# Shaping a minibinder for a BPSL0067 family protein

An arginine stands on a loop of the target, a BPSL0067 family protein from Betaproteobacteria, with two tyrosines close by. The site continues across neighbouring strands, and our binder is a 72-residue protein with three helices.

Target sequence: MVDANDAKKNVKDKIYVGESHECVAVVKYFAKAPQTIIWKKGARVKGNTDIRSGTAIATFDSRGKFHGHAAIYINQTPAGINVYDQWNGMDGNGVPLHLRTIPFRGYGYPSNDGDQFYVIE

Starting binder: MTKKEVDELFRKIEDKAMLEFNEEMYEIAEKKGYDDAEEYEKFQNTPEFKRAMAEFMRFLRRVRRELDKLIQ

Predicted starting complex, target first:
């Protein structure tokens, strides 16, 4: 379970969490996710109201291996998935831990399309 | 431009626009008293949020259409 006060404070203070500024560090920090090589593509997030807040989610390639983005699931609405995530910007555009909605749109880059997220198993 | 190049450019535009939209929506929600993730979900059920999201998604679709014209 994600400590909501810890997440809220890090978002307010614009602080990265975990061992790096990468997106995967968030799920390792809050959900104690293992190394990415062993992640398995679980249940689809879209429309799945059984997913508990604090669950690690990610995008996967056609082989079912982690590819793209990882985040901590909070909840969802018809508009999209609400997550905590962060990412390291290769050109100086990194974003520390923040709350965002990843819209359900069916196209675009995987990290920006809620349709492409699955539970990490 | 190739399709791959258009896809990469669109991703860069998407990333920046998503960040700006989410920051704006979160600021509005906070000012209205929706100050954590579960309260933010309640804000997302309001007409204000639904209209803003719909406009945002239409904007991204328009950008994609314009970029697609550059594919050779």
């Amino acid at each position: 379970m994600v400590d909501a006060n810890d997440a809220k404070k890090n978002v307010k203070d614009k602080i990265y969490v975990g061992e790096s500024h990468e997106c995967v560090a968030v799920v390792k920090y809050f959900a104690k996710a293992p190394q990415t090589i062993i992640w398995k593509k679980g249940a689809r997030v879209k429309g799945n109201t059984d997913i508990r807040s604090g669950t690690a989610i990610a995008t996967f390639d056609s082989r079912g291996k982690f590819h793209g983005h990882a985040a901590i699931y909070i909840n969802q609405t018809p508009a999209g998935i609400n997550v905590y995530d962060q990412w390291n910007g290769m050109d100086g555009n990194g974003v520390p831990l923040h709350l965002r909605t990843i819209p359900f749109r069916g196209y675009g880059y995987p990290s920006n399309d809620g349709d492409q997220f699955y539970v990490i198993e | 431009m190739t399709k791959k190049e258009v896809d990469e450019l669109f991703r860069k535009i998407e990333d920046k626009a998503m960040l700006e939209f989410n920051e704006e929506m979160y600021e509005i929600a906070e000012k209205k008293g929706y100050d954590d993730a579960e309260e933010y979900e309640k804000f997302q059920n309001t007409p204000e949020f639904k209209r803003a999201m719909a406009e945002f998604m239409r904007f991204l679709r328009r950008v994609r259409r314009e970029l697609d014209k550059l594919i050779q």

Every verdict on binding here comes from a prediction, and the structures too are computed rather than measured. Each mutant is made from, and compared with, the best design so far, and all replacements are in the binder.

## Glutamate 14 to alanine

Does glutamate 14 to alanine push predicted affinity up or down? Far down. On helix 1, Glu14 forms a salt bridge with target Arg105 and hydrogen bonds with target Asn112 and the Tyr109 backbone. Alanine can do none of this, and the mutant cannot be placed reliably on the target.

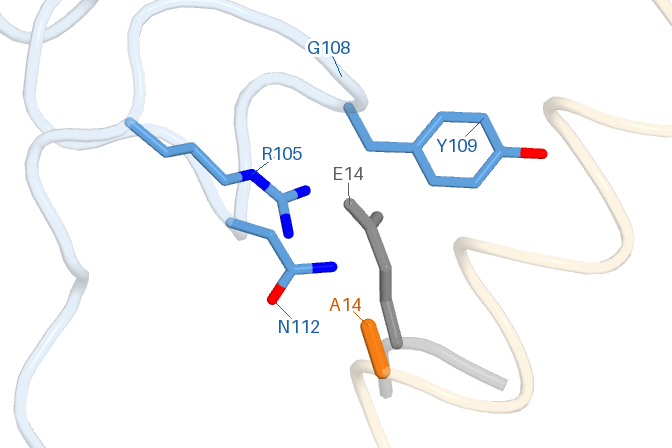
Glutamate 14 to alanine, with the old side chain gray, the new one orange, and target Arg105, Tyr109 and Asn112 blue. Dashes in these pictures mark polar contacts in a single prediction; the text goes by what most predictions agree on, which may be fewer bonds.

## Tyrosine 26 to leucine, glutamate 41 to alanine

Do tyrosine 26 to leucine and glutamate 41 to alanine hurt or help modelled binding? They help greatly, and both are carried forward. Leu26 on helix 1 still rests on target Leu99. On helix 2, Ala41 gives up glutamate's hydrogen bond to target Asn75, which now bonds to the backbone of binder Ala37. Binder Asn22 and Ala37 also gain contacts with target Leu99. Smaller side chains may let the helices settle closer, though neither replacement is tested alone.

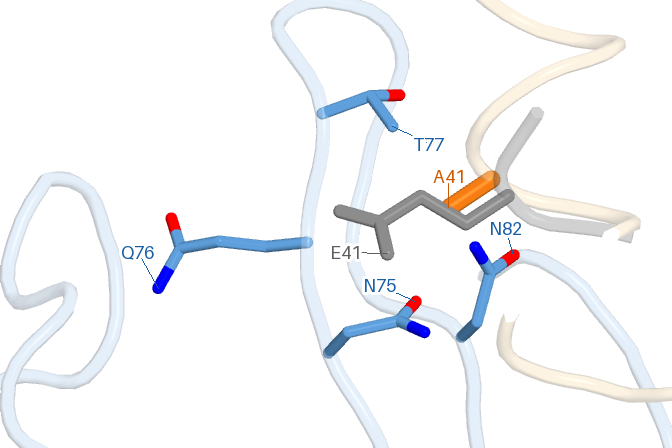
Glutamate 41 to alanine, beside target Asn75, Thr77 and Asn82.

## Alanine 41 to glycine, phenylalanine 49 to tyrosine

What is the expected effect of alanine 41 to glycine with phenylalanine 49 to tyrosine? Diminished binding. Position 41 still only grazes the target, and position 49 on helix 3 still meets target Ala79, but binder Gln44 loses a hydrogen bond to target Thr77. Glycine may loosen helix 2, or the added hydroxyl may fit poorly.

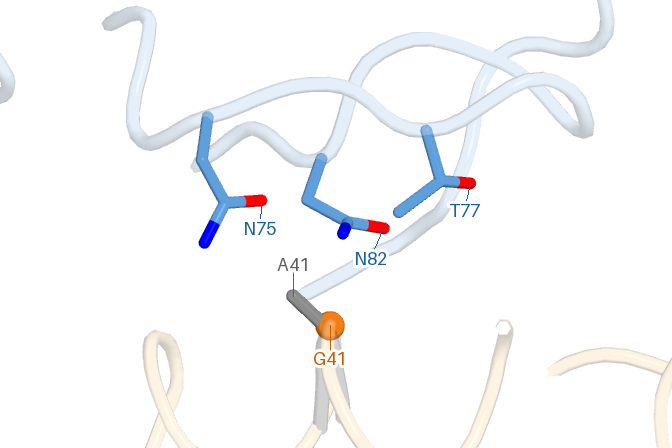
Alanine 41 to glycine, beside target Asn75, Thr77 and Asn82.

## Methionine 18 to leucine, leucine 19 to proline

Do methionine 18 to leucine and leucine 19 to proline make a poorer binder? No, an equivalent one is predicted, and neither is kept. Leu18 retains target Pro103 and Asn112 but loses Arg105, while Pro19 leaves target Val95. Proline usually strains a helix, and the contacts do not explain this tolerance.

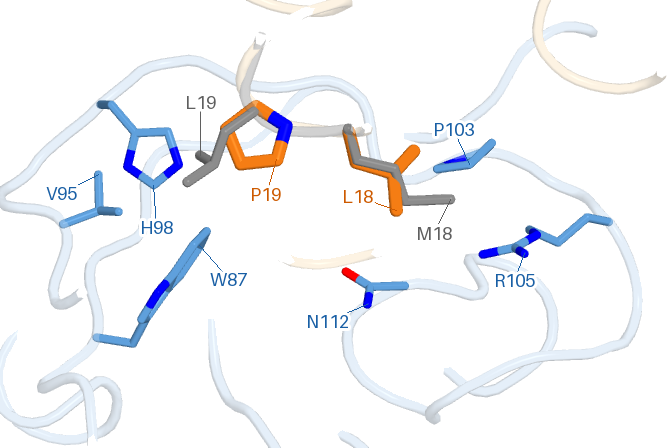
Methionine 18 to leucine and leucine 19 to proline, with target Val95, Pro103, Arg105 and Asn112.

## Tyrosine 40 to glutamate

Which way does tyrosine 40 to glutamate move computed affinity? Sharply down. Tyr40 on helix 2 only brushes target Asn82, Leu99 and Thr101, and glutamate loses the touch on Leu99. So small a change hardly explains the drop, but placing a charge near a hydrophobic patch may be costly.

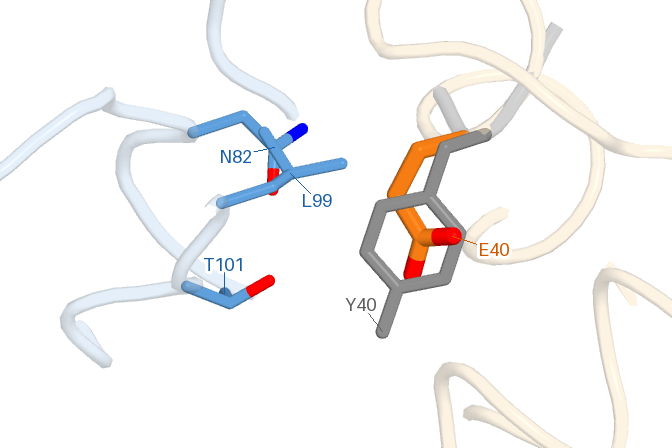
Tyrosine 40 to glutamate, near target Asn82, Leu99 and Thr101.

## Alanine 37 to leucine, glutamine 44 to serine

Does pairing alanine 37 to leucine with glutamine 44 to serine help or hurt? It hurts predicted binding badly. On helix 2, Leu37 trades target Leu99 for Tyr84 and loses its backbone bond to target Asn75. Gln44 hydrogen bonds to target Thr77, Asn82 and Thr101, whereas the shorter serine reaches only Asn82. Either loss could be responsible.

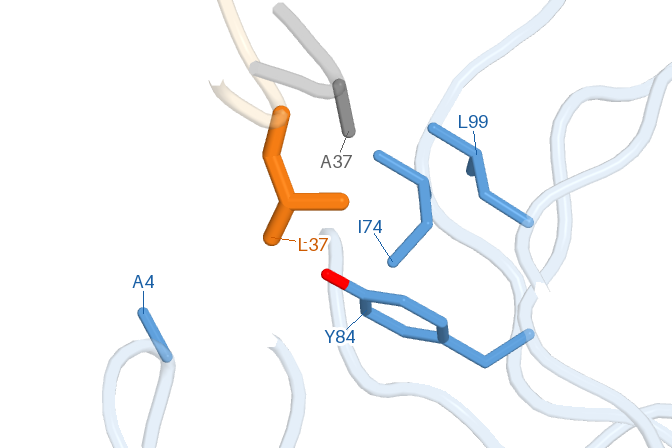
Alanine 37 to leucine, among target Ile74, Tyr84 and Leu99.

## Glutamate 14 to tyrosine

What should we expect from glutamate 14 to tyrosine? Weaker predicted binding. The ring lies against target Arg105, but the salt bridge is gone, and binder Met18 and Leu19 lose contacts. Packing seems to replace the charge only in part, which would fit the larger loss with alanine.

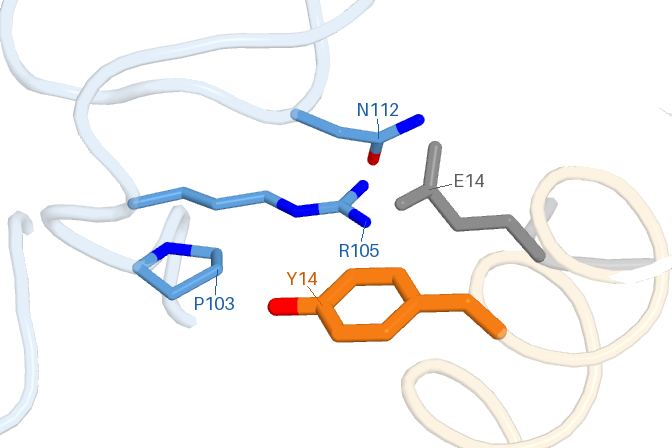
Glutamate 14 to tyrosine, facing target Pro103, Arg105 and Asn112.

## Alanine 37 to valine, methionine 57 to glutamate

Is the mutant with alanine 37 to valine and methionine 57 to glutamate a poorer binder? Yes, as modelled. Val37 preserves alanine's contacts with target Ile74, Asn75 and Leu99. On helix 3, Met57 leans on target Pro103, while Glu57 finds no lasting partner. Lost hydrophobic packing is a plausible cause, though the pair leaves this open.

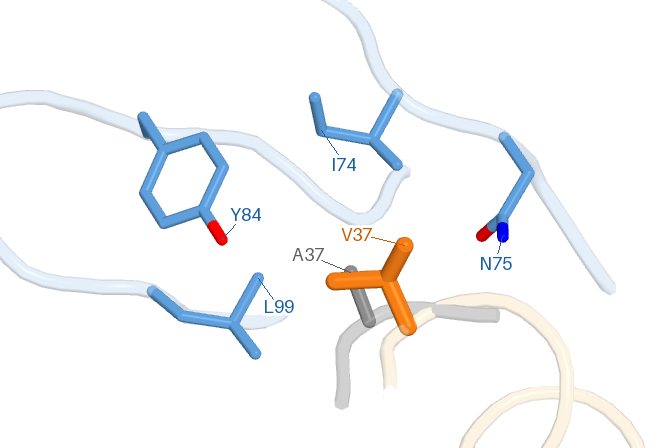
Alanine 37 to valine, among target Ile74, Asn75 and Leu99.

## Alanine 41 to leucine

Does alanine 41 to leucine raise or lower predicted affinity? It lowers it greatly. Leucine presses on target Asn75 and Thr77, which alanine only skims, and their hydrogen bonds to binder Ala37 and Gln44 disappear. The extra bulk probably props helix 2 away, gaining contact at its neighbours' expense.

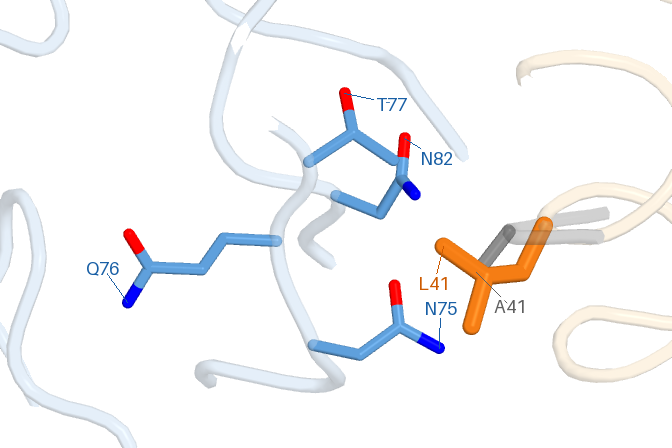
Alanine 41 to leucine, beside target Asn75, Thr77 and Asn82.

## Methionine 18 to glutamate, alanine 37 to valine

Would methionine 18 to glutamate with alanine 37 to valine hurt or help? The pair hurts computed binding. Glu18 gains a salt bridge to target Arg100 but abandons methionine's packing against target Pro103, Arg105 and Asn112. Val37 keeps the existing contacts, so the new charge pair may be a poor exchange for that packing.

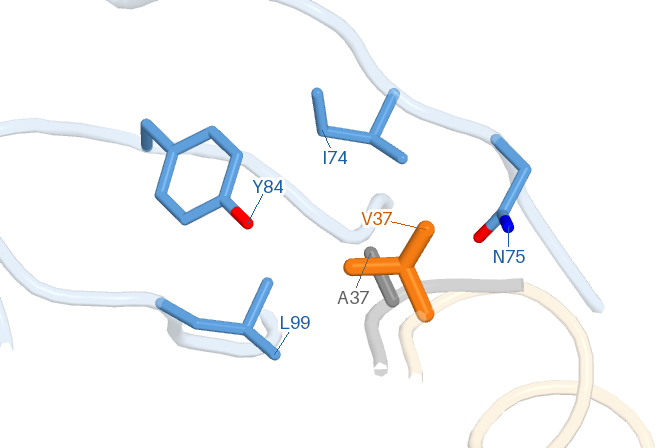
Alanine 37 to valine, with target Ile74, Asn75, Tyr84 and Leu99.

## Asparagine 22 to aspartate

How is asparagine 22 to aspartate expected to affect binding? Hardly at all, and Asn22 stays. From helix 1, the similarly shaped aspartate still meets target Arg100 and bonds to the Thr101 backbone. The lost bond to the backbone of target Leu99 appears dispensable.

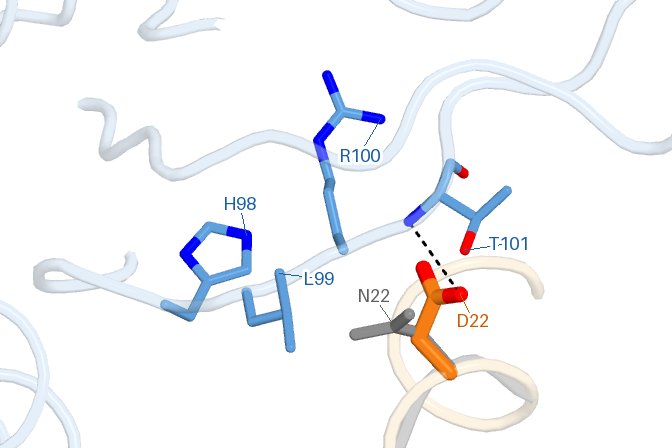
Asparagine 22 to aspartate, alongside target Leu99, Arg100 and Thr101.

## Methionine 53 to phenylalanine

Does methionine 53 to phenylalanine give a poorer binder? No, a better one is predicted, and it becomes the best design so far. Met53 on helix 3 scarcely reaches target Ala79, whereas phenylalanine sits against both Ala79 and Pro103. The broad, rigid ring probably covers this nonpolar patch more fully.

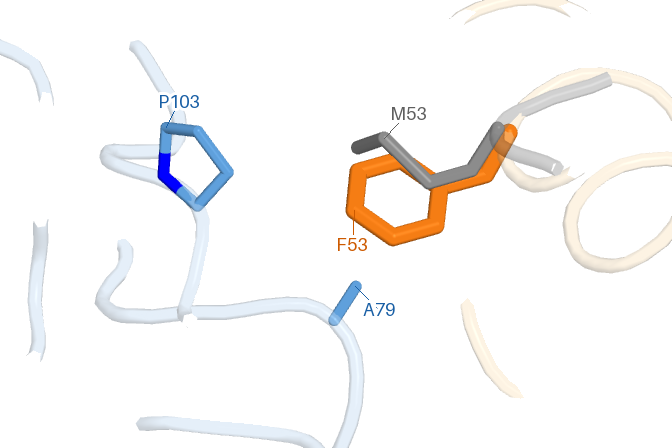
Methionine 53 to phenylalanine, with target Ala79 and Pro103.

## Alanine 37 to valine, asparagine 45 to leucine

Do alanine 37 to valine and asparagine 45 to leucine push modelled affinity up or down? Neither way, it seems, and they are not kept. Val37 holds alanine's contacts, although binder Leu26 slips off target Leu99. Position 45 on helix 2 remains at the fringe, near target Pro78.

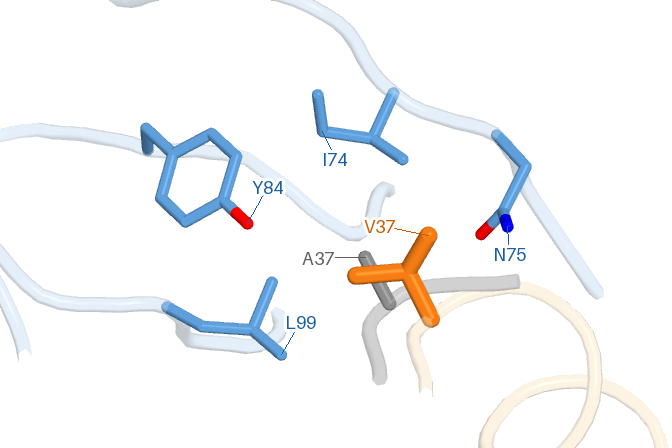
Alanine 37 to valine, near target Ile74, Asn75 and Leu99.

## Alanine 37 to valine, methionine 57 to glutamate, alongside Phe53

With binder Phe53 in place, do alanine 37 to valine and methionine 57 to glutamate help or hurt? They hurt predicted binding again. Val37 keeps its contacts, while Glu57 leaves target Pro103 and only grazes Phe104 and Tyr107. Since the previous mutant tolerates valine, glutamate is the likelier cause.

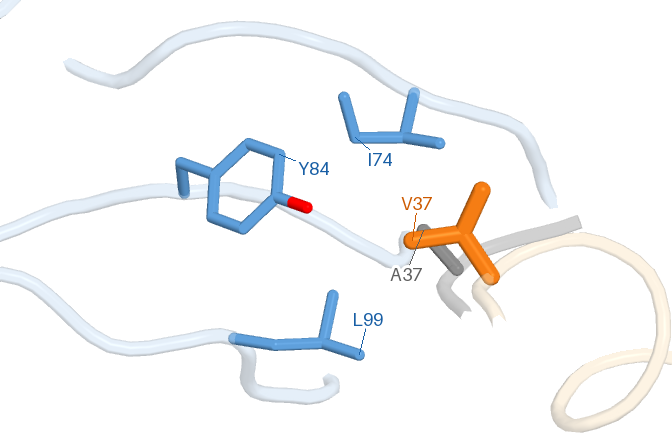
Alanine 37 to valine, near target Ile74, Tyr84 and Leu99.

## Methionine 57 to phenylalanine, arginine 61 to tyrosine

What effect is expected from methionine 57 to phenylalanine with arginine 61 to tyrosine? Much weaker binding. On helix 3, Phe57 keeps only a faint touch on target Pro103, and Tyr61 loses arginine's packing against target Tyr107. Binder Glu14 also shifts from target Asn112 to Tyr107, suggesting that the rings disturb the wider fit.

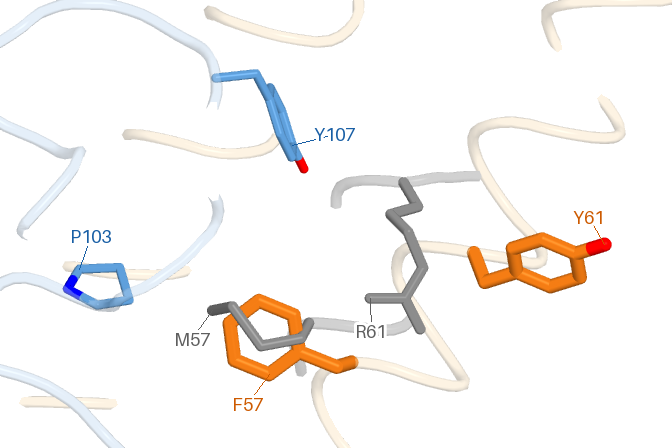
Methionine 57 to phenylalanine and arginine 61 to tyrosine, with target Pro103 and Tyr107.

## Arginine 11 to lysine

Is the arginine 11 to lysine mutant a poorer binder? No, it is predicted to be equivalent, and Arg11 stays. Both side chains lie against target Tyr109 from helix 1, so either long, positive residue seems to serve.

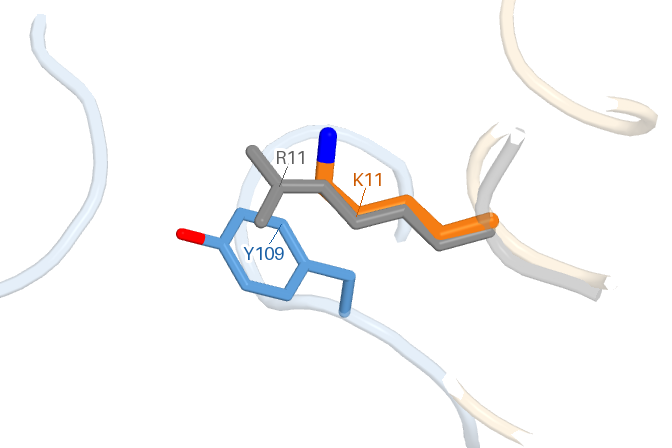
Arginine 11 to lysine, beside target Tyr109.

## Aspartate 36 to proline, methionine 57 to phenylalanine

Which way do aspartate 36 to proline and methionine 57 to phenylalanine move predicted affinity? Down. In the binder's loop, Pro36 swaps a light touch on target Lys8 for packing against Leu99, while Phe57 loses target Pro103. As in the other Phe57 mutant, binder Glu14 and Leu19 lose target Asn112 and Val95 respectively, which casts suspicion on the ring without isolating it.

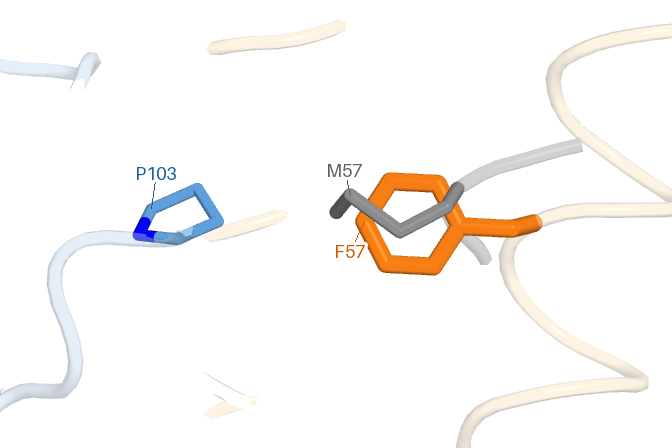
Methionine 57 to phenylalanine, with target Pro103.

## What this target wants

The best design overall carries tyrosine 26 to leucine, glutamate 41 to alanine and methionine 53 to phenylalanine. It has a confidently modelled interface and is predicted to bind far better than the start.

Final binder: MTKKEVDELFRKIEDKAMLEFNEEMLEIAEKKGYDDAEEYAKFQNTPEFKRAFAEFMRFLRRVRRELDKLIQ

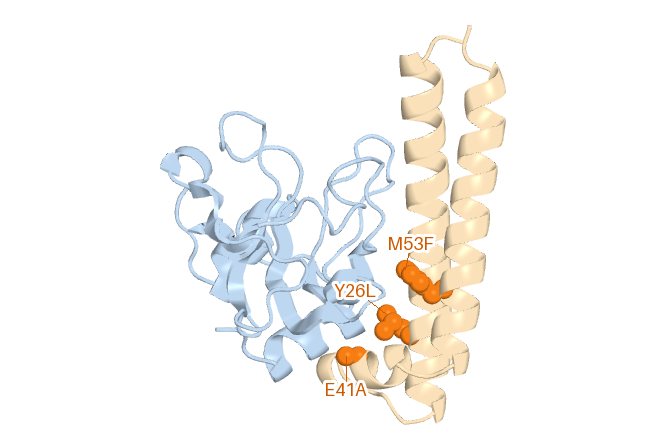
The final complex, with the target pale blue, the binder pale orange and the side chains that differ from the start as orange spheres.

On helix 1, the predictions favor glutamate at 14 to pair with target Arg105, and hydrophobic side chains at 18 and 26 against target Pro103 and Leu99. Positions 11 and 22 accept the close relatives tried.

On helix 2, they favor a small residue at 37 and alanine at 41, with Tyr40 near target Leu99 and Gln44 reaching the polar side chains of the target's strands. On helix 3, they favor phenylalanine at 53 over target Ala79 and Pro103, flexible Met57 beside it, and Arg61 against target Tyr107.

The predictions argue against removing the charge at 14, placing glutamate at 40 or adding bulk at 41. Less certainly, because the evidence comes from paired replacements, they also discourage glutamate at 18, leucine at 37, glycine at 41, serine at 44, and glutamate or phenylalanine at 57.